# Reading a Nanobody Interface on a Stress Responsive A/B Barrel Domain Protein

## The target and its site

The target is a stress responsive A/B barrel domain-containing protein from the fungus Verticillium; the sequence used here may be one domain of it. The binder is a nanobody, a single antibody domain that makes contact through three loops (CDR1, CDR2 and CDR3) and part of its framework. Both chains are numbered sequentially, so binder numbers do not follow an antibody scheme.

Target sequence: MTINRITLFKIAKDEDRATLLGFYKTMQQTALKDGKPYILGVKAGVAAPNPRDQGYTVAVQSTFASTEDMAFYDNECAGHAKLKAFVKTVHEGAMMVYFENALE

Starting nanobody, the first baseline: QVQLQESGGGLVQAGGSLRLSCAASGSTSSLDMMGWYRQAPGKEREFVAGILRDGSTFYADSVKGRFTISRDNDTVYLQMNSLKPEDTAVYYCAALPDDDDWWSPGIVYWGQGTQVTVSS

Folding the sequences together gives this model.
């Protein structure tokens, strides 16, 4: 069952947002599990400002084949480790939710 | 409780090379990432290069192929080759503690900066 993941970041500076998007731009192709790409999809962008954004400035949609693959992404993936180390230096807050599509 | 001291900056002609060093001291056993940022006059500070405890490296697109980051214990180096006037900036060393909770903002230790000036 496909796992859908939404991640939001509060990143104040334009250059930091661009750098983060650069990590996501190549993530699907360069993140490997047992030598093979495993992430089903990655979309990311700068959030359009609006009254409900609560200060979040970057939004990411990602998909995985399983919670096991998502756990690998968070705990073992070398490509994601670089992204996490960078973003830790620049974000002022983050959130993540994940779900299986309940609408079949 | 971590102090970072940069060295190796200076004036160099375009096309030349410099090697920056950053020595960490204090409570360094918990550091995971070390890296370099830079700030040109009138611009925001930007990421240059990072290296993790496991030796993994990553670079900003603007410096790929020209800069090489390396690490020996608590000292990090930045070999800068094929320097351009656009590389002129104050270069700051940064270190980030090993913290599994990357979802929360982290303490980032910063050095005082070292000036790199590339003349045409």
């Amino acid at each position: 069952m496909t796992i859908n993941r939404i991640t939001l970041f509060k990143i104040a500076k334009d250059e930091d947002r661009a750098t983060l998007l650069g990590f996501y731009k190549t993530m699907q192709q360069t993140a490997l599990k047992d030598g093979k790409p495993y992430i089903l999809g990655v979309k990311a962008g700068v959030a359009a400002p609006n009254p409900r954004d609560q200060g979040y400035t970057v939004a990411v949609q990602s998909t995985f084949a399983s919670t096991e693959d998502m756990a690998f992404y968070d705990n073992e993936c070398a490509g994601h480790a670089k992204l996490k180390a960078f973003v830790k230096t620049v974000h002022e807050g983050a959130m993540m939710v994940y779900f299986e599509n309940a609408l079949e | 409780q971590v102090q970072l001291q940069e060295s190796g900056g200076g004036l160099v002609q375009a096309g030349g090379s410099l090697r920056l060093s950053c020595a960490a001291s204090g409570s360094t056993s918990s550091l995971d990432m070390m890296g370099w940022y830079r700030q040109a006059p009138g611009k925001e500070r930007e990421f240059v290069a990072g290296i993790l405890r496991d030796g993994s490296t990553f670079y900003a697109d603007s410096v790929k192929g020209r800069f090489t980051i390396s690490r020996d214990n608590d000292t990090v180096y930045l070999q800068m080759n094929s320097l351009k006037p656009e590389d002129t900036a104050v270069y700051y060393c940064a270190a980030l503690p090993d913290d599994d909770d990357w979802w929360s903002p982290g303490i980032v230790y910063w050095g005082q900066g070292t000036q790199v000036t590339v003349s045409s």

The site centers on a target helix carrying K82, K84, A85, F86, K88 and T89. Around it lie the target's F23 and T19, the acidic D14, E15 and D74, the loop residues K13 and H91, and strand residues such as T7, A94 and M96. It therefore mixes greasy patches with a good deal of positive charge. In the starting model, the binder's F47 covers the target's T19 and F86, its D99 forms a salt bridge with the target's K88, and its W103 reaches the target's strands.

Structures here are modelled, and each effect on binding is a computed estimate of the interface, not a laboratory result. Each mutant is compared with the baseline, the best design so far. A mutant predicted to bind better becomes the new baseline; otherwise its edits are dropped.

## CDR3 beside K88 and H91, and CDR2 beside F23

Relative to the baseline, is the S104K mutant a tighter or a looser binder of the target?

Prediction: Neither; affinity is about the same, and the baseline stands. S104 sits in CDR3, where its backbone hydrogen-bonds to the target's K88. K104 keeps that bond and adds one to the target's H91, while the binder's W102 and W103 lose a few contacts. Since the backbone does the work here, the side chain probably matters little.

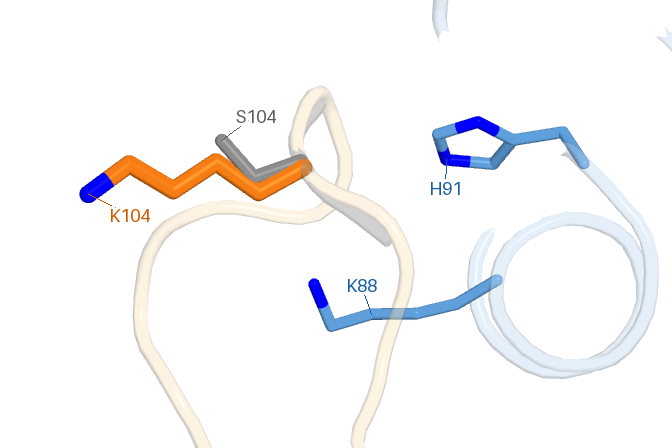
Close-up of S104K with the target's K88 and H91; the old side chain is gray, the new one orange and the target's residues blue. Throughout, dashed lines are the polar contacts of just the one model drawn; a bond that most other predictions lack is treated as absent in the text.

Sort F58E into one of three bins: stronger binder, weaker binder, or no change.

Prediction: Weaker binder. F58, in CDR2, packs against the target's F23 and K82. The model offers no reliable placement for E58. A likely reason is that a charged side chain cannot replace an aromatic one beside F23, even with the positive K82 nearby.

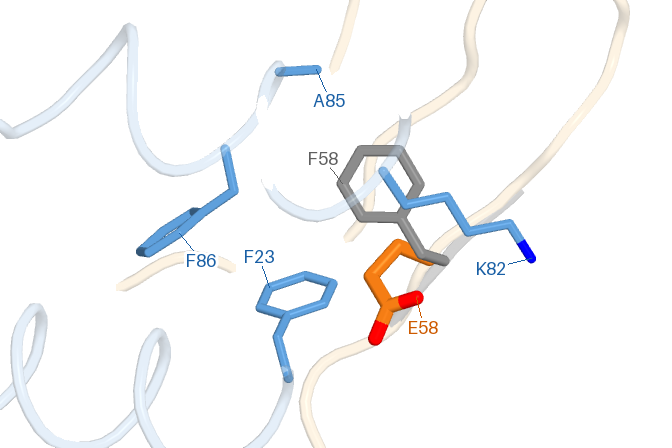
Close-up of F58E, laid onto the earlier design's pose, with the target's F23, K82, A85 and F86.

Is it true that P105I and G106D together would leave binding to the target unaffected?

Prediction: No, binding would drop. In CDR3, P105 rests against the target's H91 and E92, and its neighbor G106 only grazes the target's K88. Neither new residue is placed with confidence. The pair may disturb the loop, since proline is rigid and glycine is small, but the mutant cannot say which edit costs more.

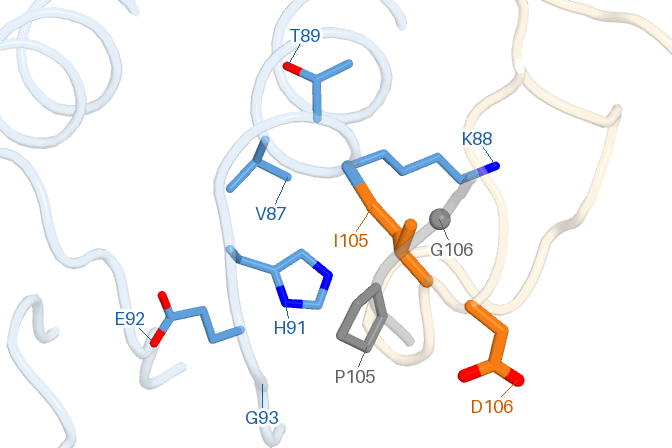
Close-up of P105I and G106D with the target's V87, K88, T89, H91, E92 and G93.

Relative to the baseline, is the mutant carrying L96F and D101E a tighter or a looser binder of the target?

Prediction: Looser, by a large margin. Both residues belong to CDR3 and both meet the target's K88: L96 through its side chain, D101 through a backbone hydrogen bond. Neither replacement has a dependable pose. Both new side chains are larger than the old ones, which may be the trouble, though the two edits cannot be separated here.

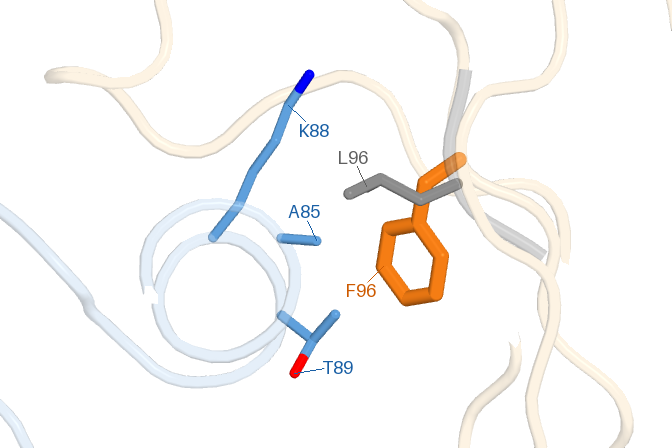
Close-up of L96F with the target's A85, K88 and T89.

Sort the pair P105N and G106K into one of three bins: stronger binder, weaker binder, or no change.

Prediction: Weaker binder. The starting contacts are those already described: P105 against the target's H91 and E92, G106 just touching K88. Again the new residues cannot be placed confidently. K106 brings positive charge towards K88, yet the acidic D106 also came with a loss, so charge alone is a poor explanation. Losing the proline and glycine shapes fits both pairs better.

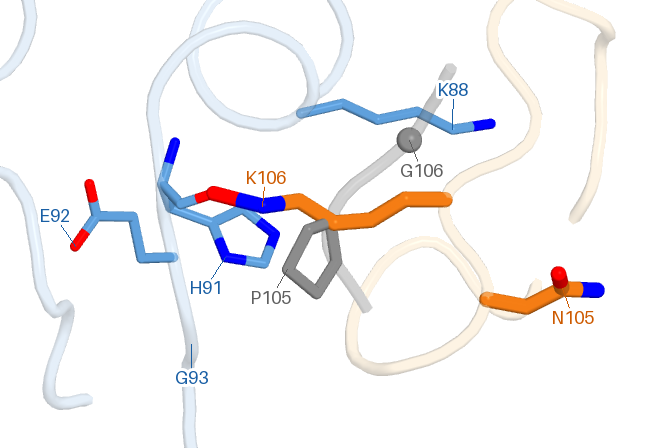
Close-up of P105N and G106K with the target's K88, H91, E92 and G93.

Is it true that D101W would leave binding to the target unaffected?

Prediction: No, binding would drop. D101 gives the target's K88 a backbone hydrogen bond, and W101 has no trustworthy pose in its place. Tryptophan is far bulkier than aspartate and uncharged, so it may force this stretch of CDR3 away from where that bond can form.

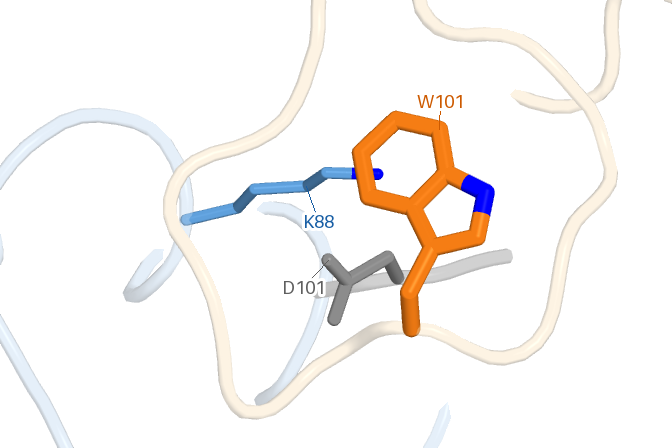
Close-up of D101W with the target's K88.

## CDR1 and the CDR3 tryptophans

Relative to the baseline, is the D32N mutant a tighter or a looser binder of the target?

Prediction: Neither; affinity is about the same, and D32 stays. This CDR1 residue makes no lasting contact with the target, either as aspartate or as asparagine. The edit removes a negative charge while barely changing size, and with nothing steady to gain or lose, a flat result is unsurprising.

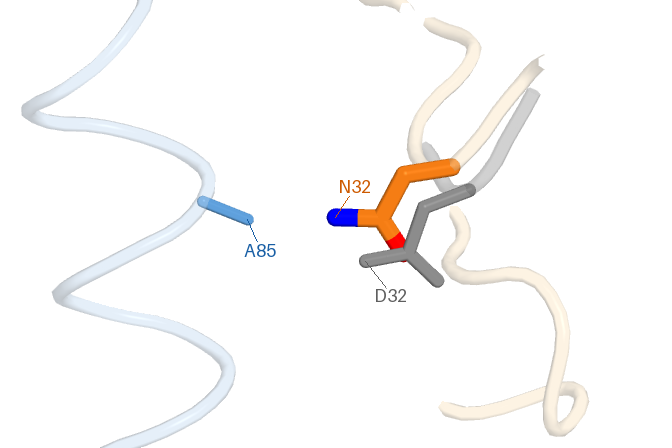
Close-up of D32N with the target's A85.

Sort W102E into one of three bins: stronger binder, weaker binder, or no change.

Prediction: Stronger binder, by a large margin, so E102 joins the baseline. W102, in CDR3, packs on the target's F9, H80, K84 and V87 and makes a backbone hydrogen bond to H91. E102 gives all that up for a salt bridge with K84, and sits near the like-charged D74. The likely gain is a negative charge matched to a lysine, in place of a large greasy ring among partly polar neighbors.

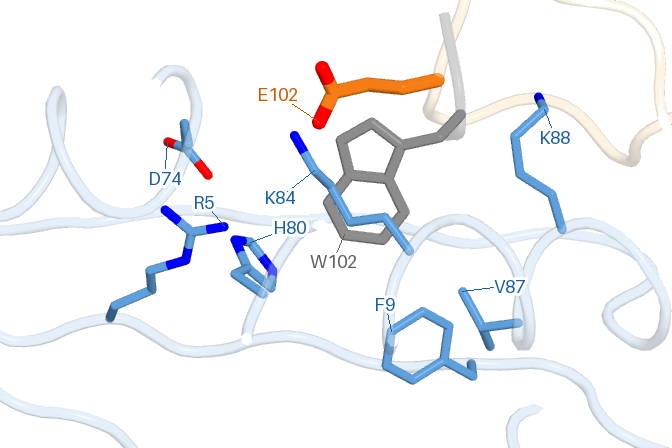
Close-up of W102E with the target's R5, F9, D74, H80, K84, V87 and K88.

Is it true that W103Y would leave binding to the target unaffected?

Prediction: No, binding would drop, and steeply. W103 is the CDR3 residue that reaches the target's strands, packing on T7, A94 and M96. Y103 has no pose the model stands behind. Tyrosine is also aromatic, but it is smaller and carries a polar hydroxyl, so it probably fills this mostly greasy patch less well.

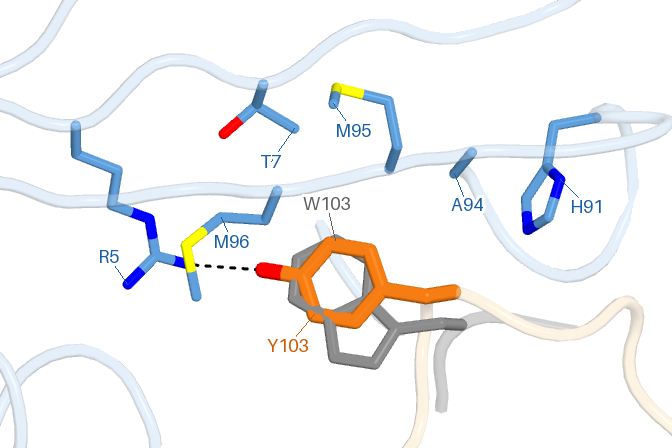
Close-up of W103Y with the target's R5, T7, H91, A94, M95 and M96.

Relative to the baseline, is the mutant carrying E102W and I107Q a tighter or a looser binder of the target?

Prediction: Looser. E102W restores the original tryptophan, which now packs on the target's H80 and K84 but no longer offers K84 a salt bridge. I107 touches nothing steadily, and neither does Q107. In the framework, E44 also loses a hydrogen bond to the backbone of the target's E15. The lost charge pairing with K84 is a plausible cause, but I107Q may contribute.

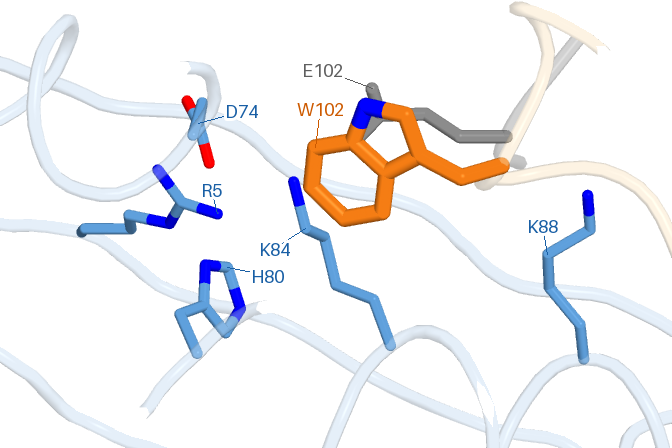
Close-up of E102W with the target's R5, D74, H80, K84 and K88.

## L96, V108 and the loops around A85 and T89

Sort the pair S56G and L96M into one of three bins: stronger binder, weaker binder, or no change.

Prediction: Weaker binder, by a large margin. S56, in CDR2, hardly meets the target's K82, whereas L96 in CDR3 packs on A85 and K88. Neither G56 nor M96 is placed reliably. Methionine is greasy like leucine but more flexible, which may cost some fit. Glycine could also loosen CDR2, so the blame stays shared.

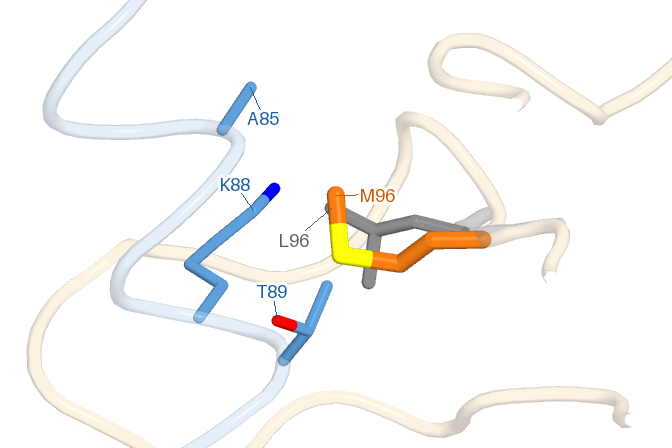
Close-up of L96M with the target's A85, K88 and T89.

Is it true that L96W would leave binding to the target unaffected?

Prediction: No, binding would drop sharply. This mutant changes position 96 alone. L96 lies against the target's A85 and K88, and the model cannot settle W96 there. Tryptophan is greasy too, so its much greater size is the likelier problem.

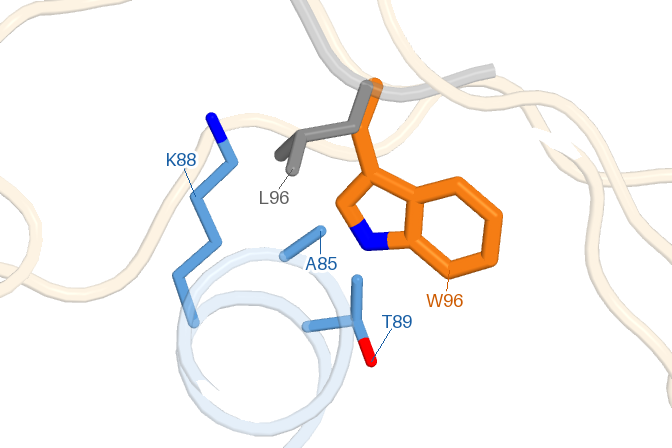
Close-up of L96W with the target's A85, K88 and T89.

Relative to the baseline, is the mutant carrying T57I and V108M a tighter or a looser binder of the target?

Prediction: Looser, by a large margin. V108, in CDR3, packs on the target's T89, while T57, in CDR2, has only a faint contact with K82. Both replacements lack a confident position. Each new side chain is bulkier than the old one, which may crowd the interface, but nothing here shows which edit matters more.

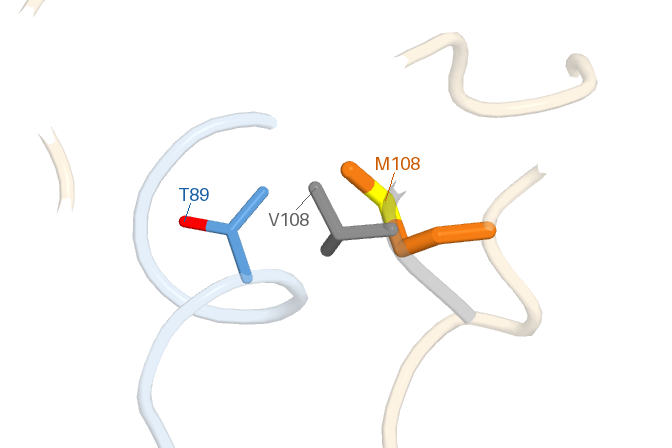
Close-up of V108M with the target's T89.

Sort the pair D32N and I107T into one of three bins: stronger binder, weaker binder, or no change.

Prediction: Stronger binder, so N32 and T107 are carried forward alongside E102. The contacts do not explain it: N32 only brushes the target's A85, and position 107 has no steady contact before or after. D32N alone made no difference earlier, but that was in a baseline with W102. The gain therefore cannot safely be credited to I107T, or to either edit by itself.

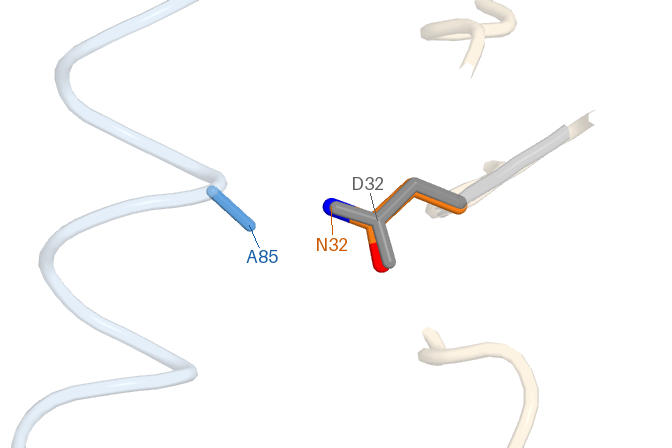
Close-up of D32N with the target's A85.

Is it true that M33I would leave binding to the target unaffected?

Prediction: No, binding would drop, and by a lot. M33, in CDR1, packs on the target's A85, and I33 has no believable pose. Both side chains are greasy, so polarity is not the issue. Isoleucine is shorter and branched close to the backbone, and it may not reach or fit as methionine does.

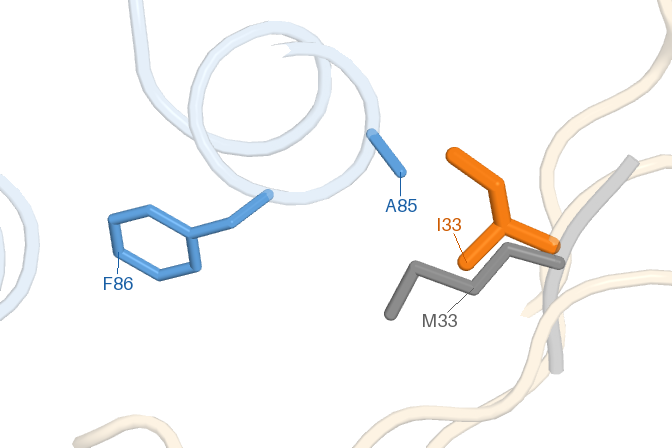
Close-up of M33I with the target's A85 and F86.

Relative to the baseline, is the P97E mutant a tighter or a looser binder of the target?

Prediction: Tighter, so E97 joins the baseline. Position 97, in CDR3, has no steady contact with the target as proline or as glutamate. The one recorded gain is elsewhere, where the framework's E44 now packs on the target's E15. That is too little to account for the improvement, and the cause stays open.

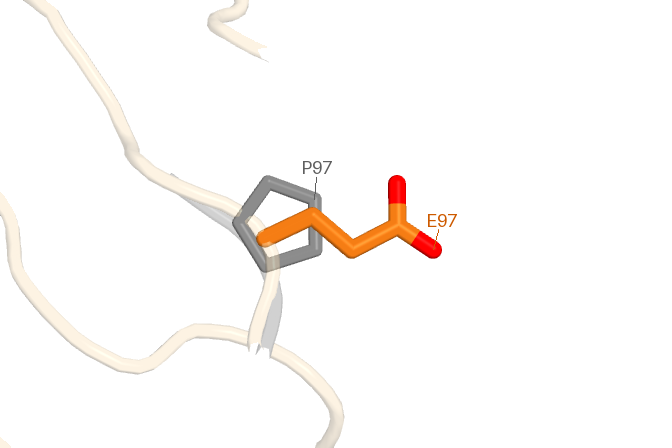
Close-up of P97E, with no target residue close enough to be drawn.

## CDR3 facing D74, K84 and K88

Sort E102R into one of three bins: stronger binder, weaker binder, or no change.

Prediction: Weaker binder, by a large margin. E102 has a salt bridge with the target's K84 and a like-charged neighbor in D74. R102 reverses this: it pairs with D74, hydrogen-bonds to N75, and sits close to the like-charged K84. It gains contacts and still ranks far lower. Repulsion from K84 may weigh in, but the contacts alone do not explain so large a loss.

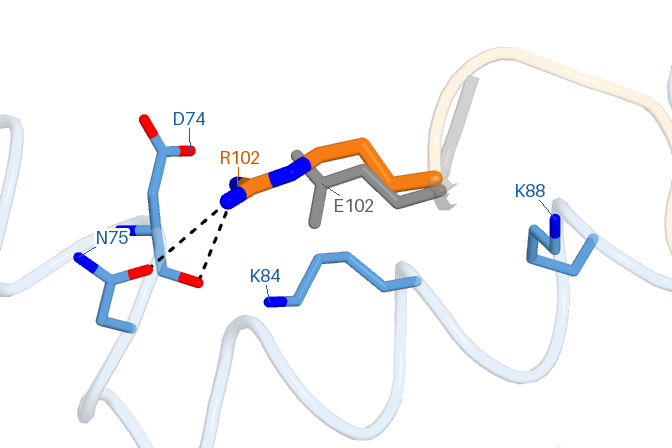
Close-up of E102R with the target's D74, N75, K84 and K88.

Is it true that D101G would leave binding to the target unaffected?

Prediction: No, binding would drop steeply. The backbone hydrogen bond from D101 to the target's K88 disappears, and G101 barely reaches that lysine. Any residue has a backbone that could make such a bond, so the side chain must matter indirectly. Glycine is the most flexible residue, and may let the loop drift.

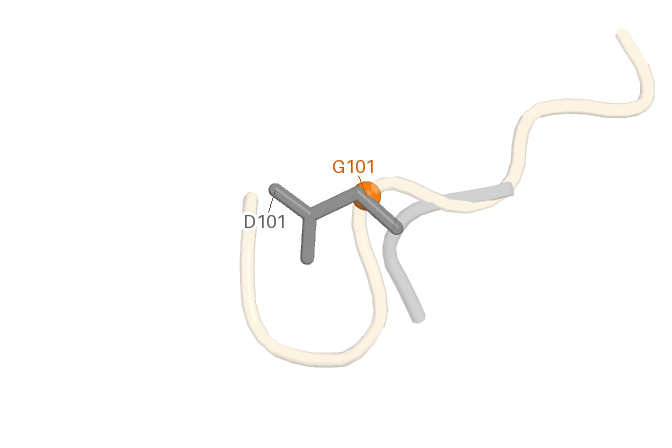
Close-up of D101G, with no target residue close enough to be drawn.

Relative to the baseline, is the S104K mutant, now built on the improved design, a tighter or a looser binder of the target?

Prediction: Neither; affinity is about the same, and S104 stays. Serine and lysine alike make backbone hydrogen bonds to the target's K88 and H91. As before, the contact seems to depend on the backbone and not on the side chain.

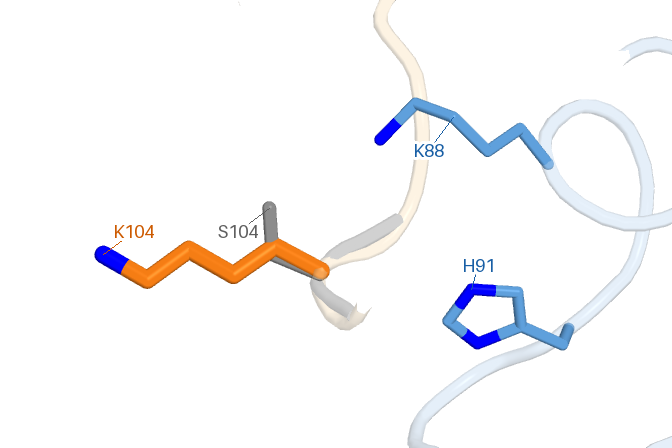
Close-up of S104K with the target's K88 and H91.

## The resulting complex

The best design overall is the baseline that holds W102E, D32N, I107T and P97E. It is predicted to bind far better than the starting nanobody, and its modelled interface is confident.

Final nanobody: QVQLQESGGGLVQAGGSLRLSCAASGSTSSLNMMGWYRQAPGKEREFVAGILRDGSTFYADSVKGRFTISRDNDTVYLQMNSLKPEDTAVYYCAALEDDDDEWSPGTVYWGQGTQVTVSS

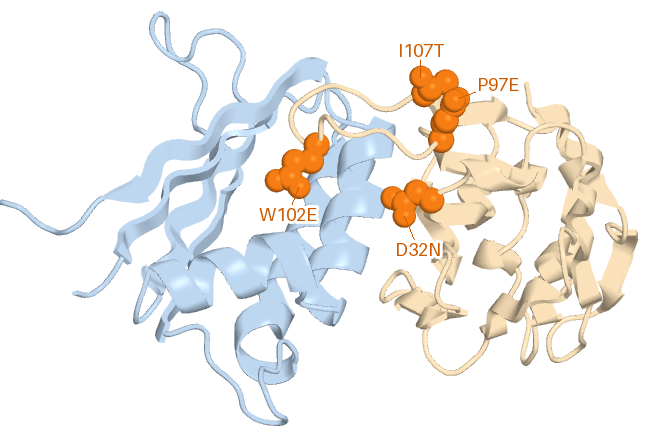
The whole final complex, with the target pale blue, the binder pale orange, and the side chains that differ from the start shown as orange spheres.

## What this target wants from a binder

The predictions favor a negative charge facing the target's K84. At binder position 102, glutamate ranks above both tryptophan and arginine, so this is the best-supported lesson, although arginine's new contacts with D74 show that counting contacts is not enough.

They also favor greasy side chains of the right size. W103 suits the strand patch at T7, A94 and M96 better than tyrosine does. M33 suits A85 better than isoleucine. At position 96, leucine beats tryptophan outright; phenylalanine and methionine also came with large losses, but each arrived with a second edit. F58 should stay aromatic beside F23, or at least not become glutamate.

Along K88, the shape of CDR3 appears to matter. D101 tolerates neither tryptophan nor glycine in the predictions, and glutamate there was tested only together with L96F. P105 and G106 are best left alone, as both paired replacements lose, though neither residue was tested singly. The same caution covers T57 and V108. S104 is more forgiving: lysine is neutral there in both baselines.

Some gains come from positions with little or no contact: P97E alone, and D32N with I107T together. They are worth keeping in this design, but they offer no clear chemical rule. What to avoid is clearer: oversized side chains at positions 96 and 101, charge in place of F58, and positive charge at position 102.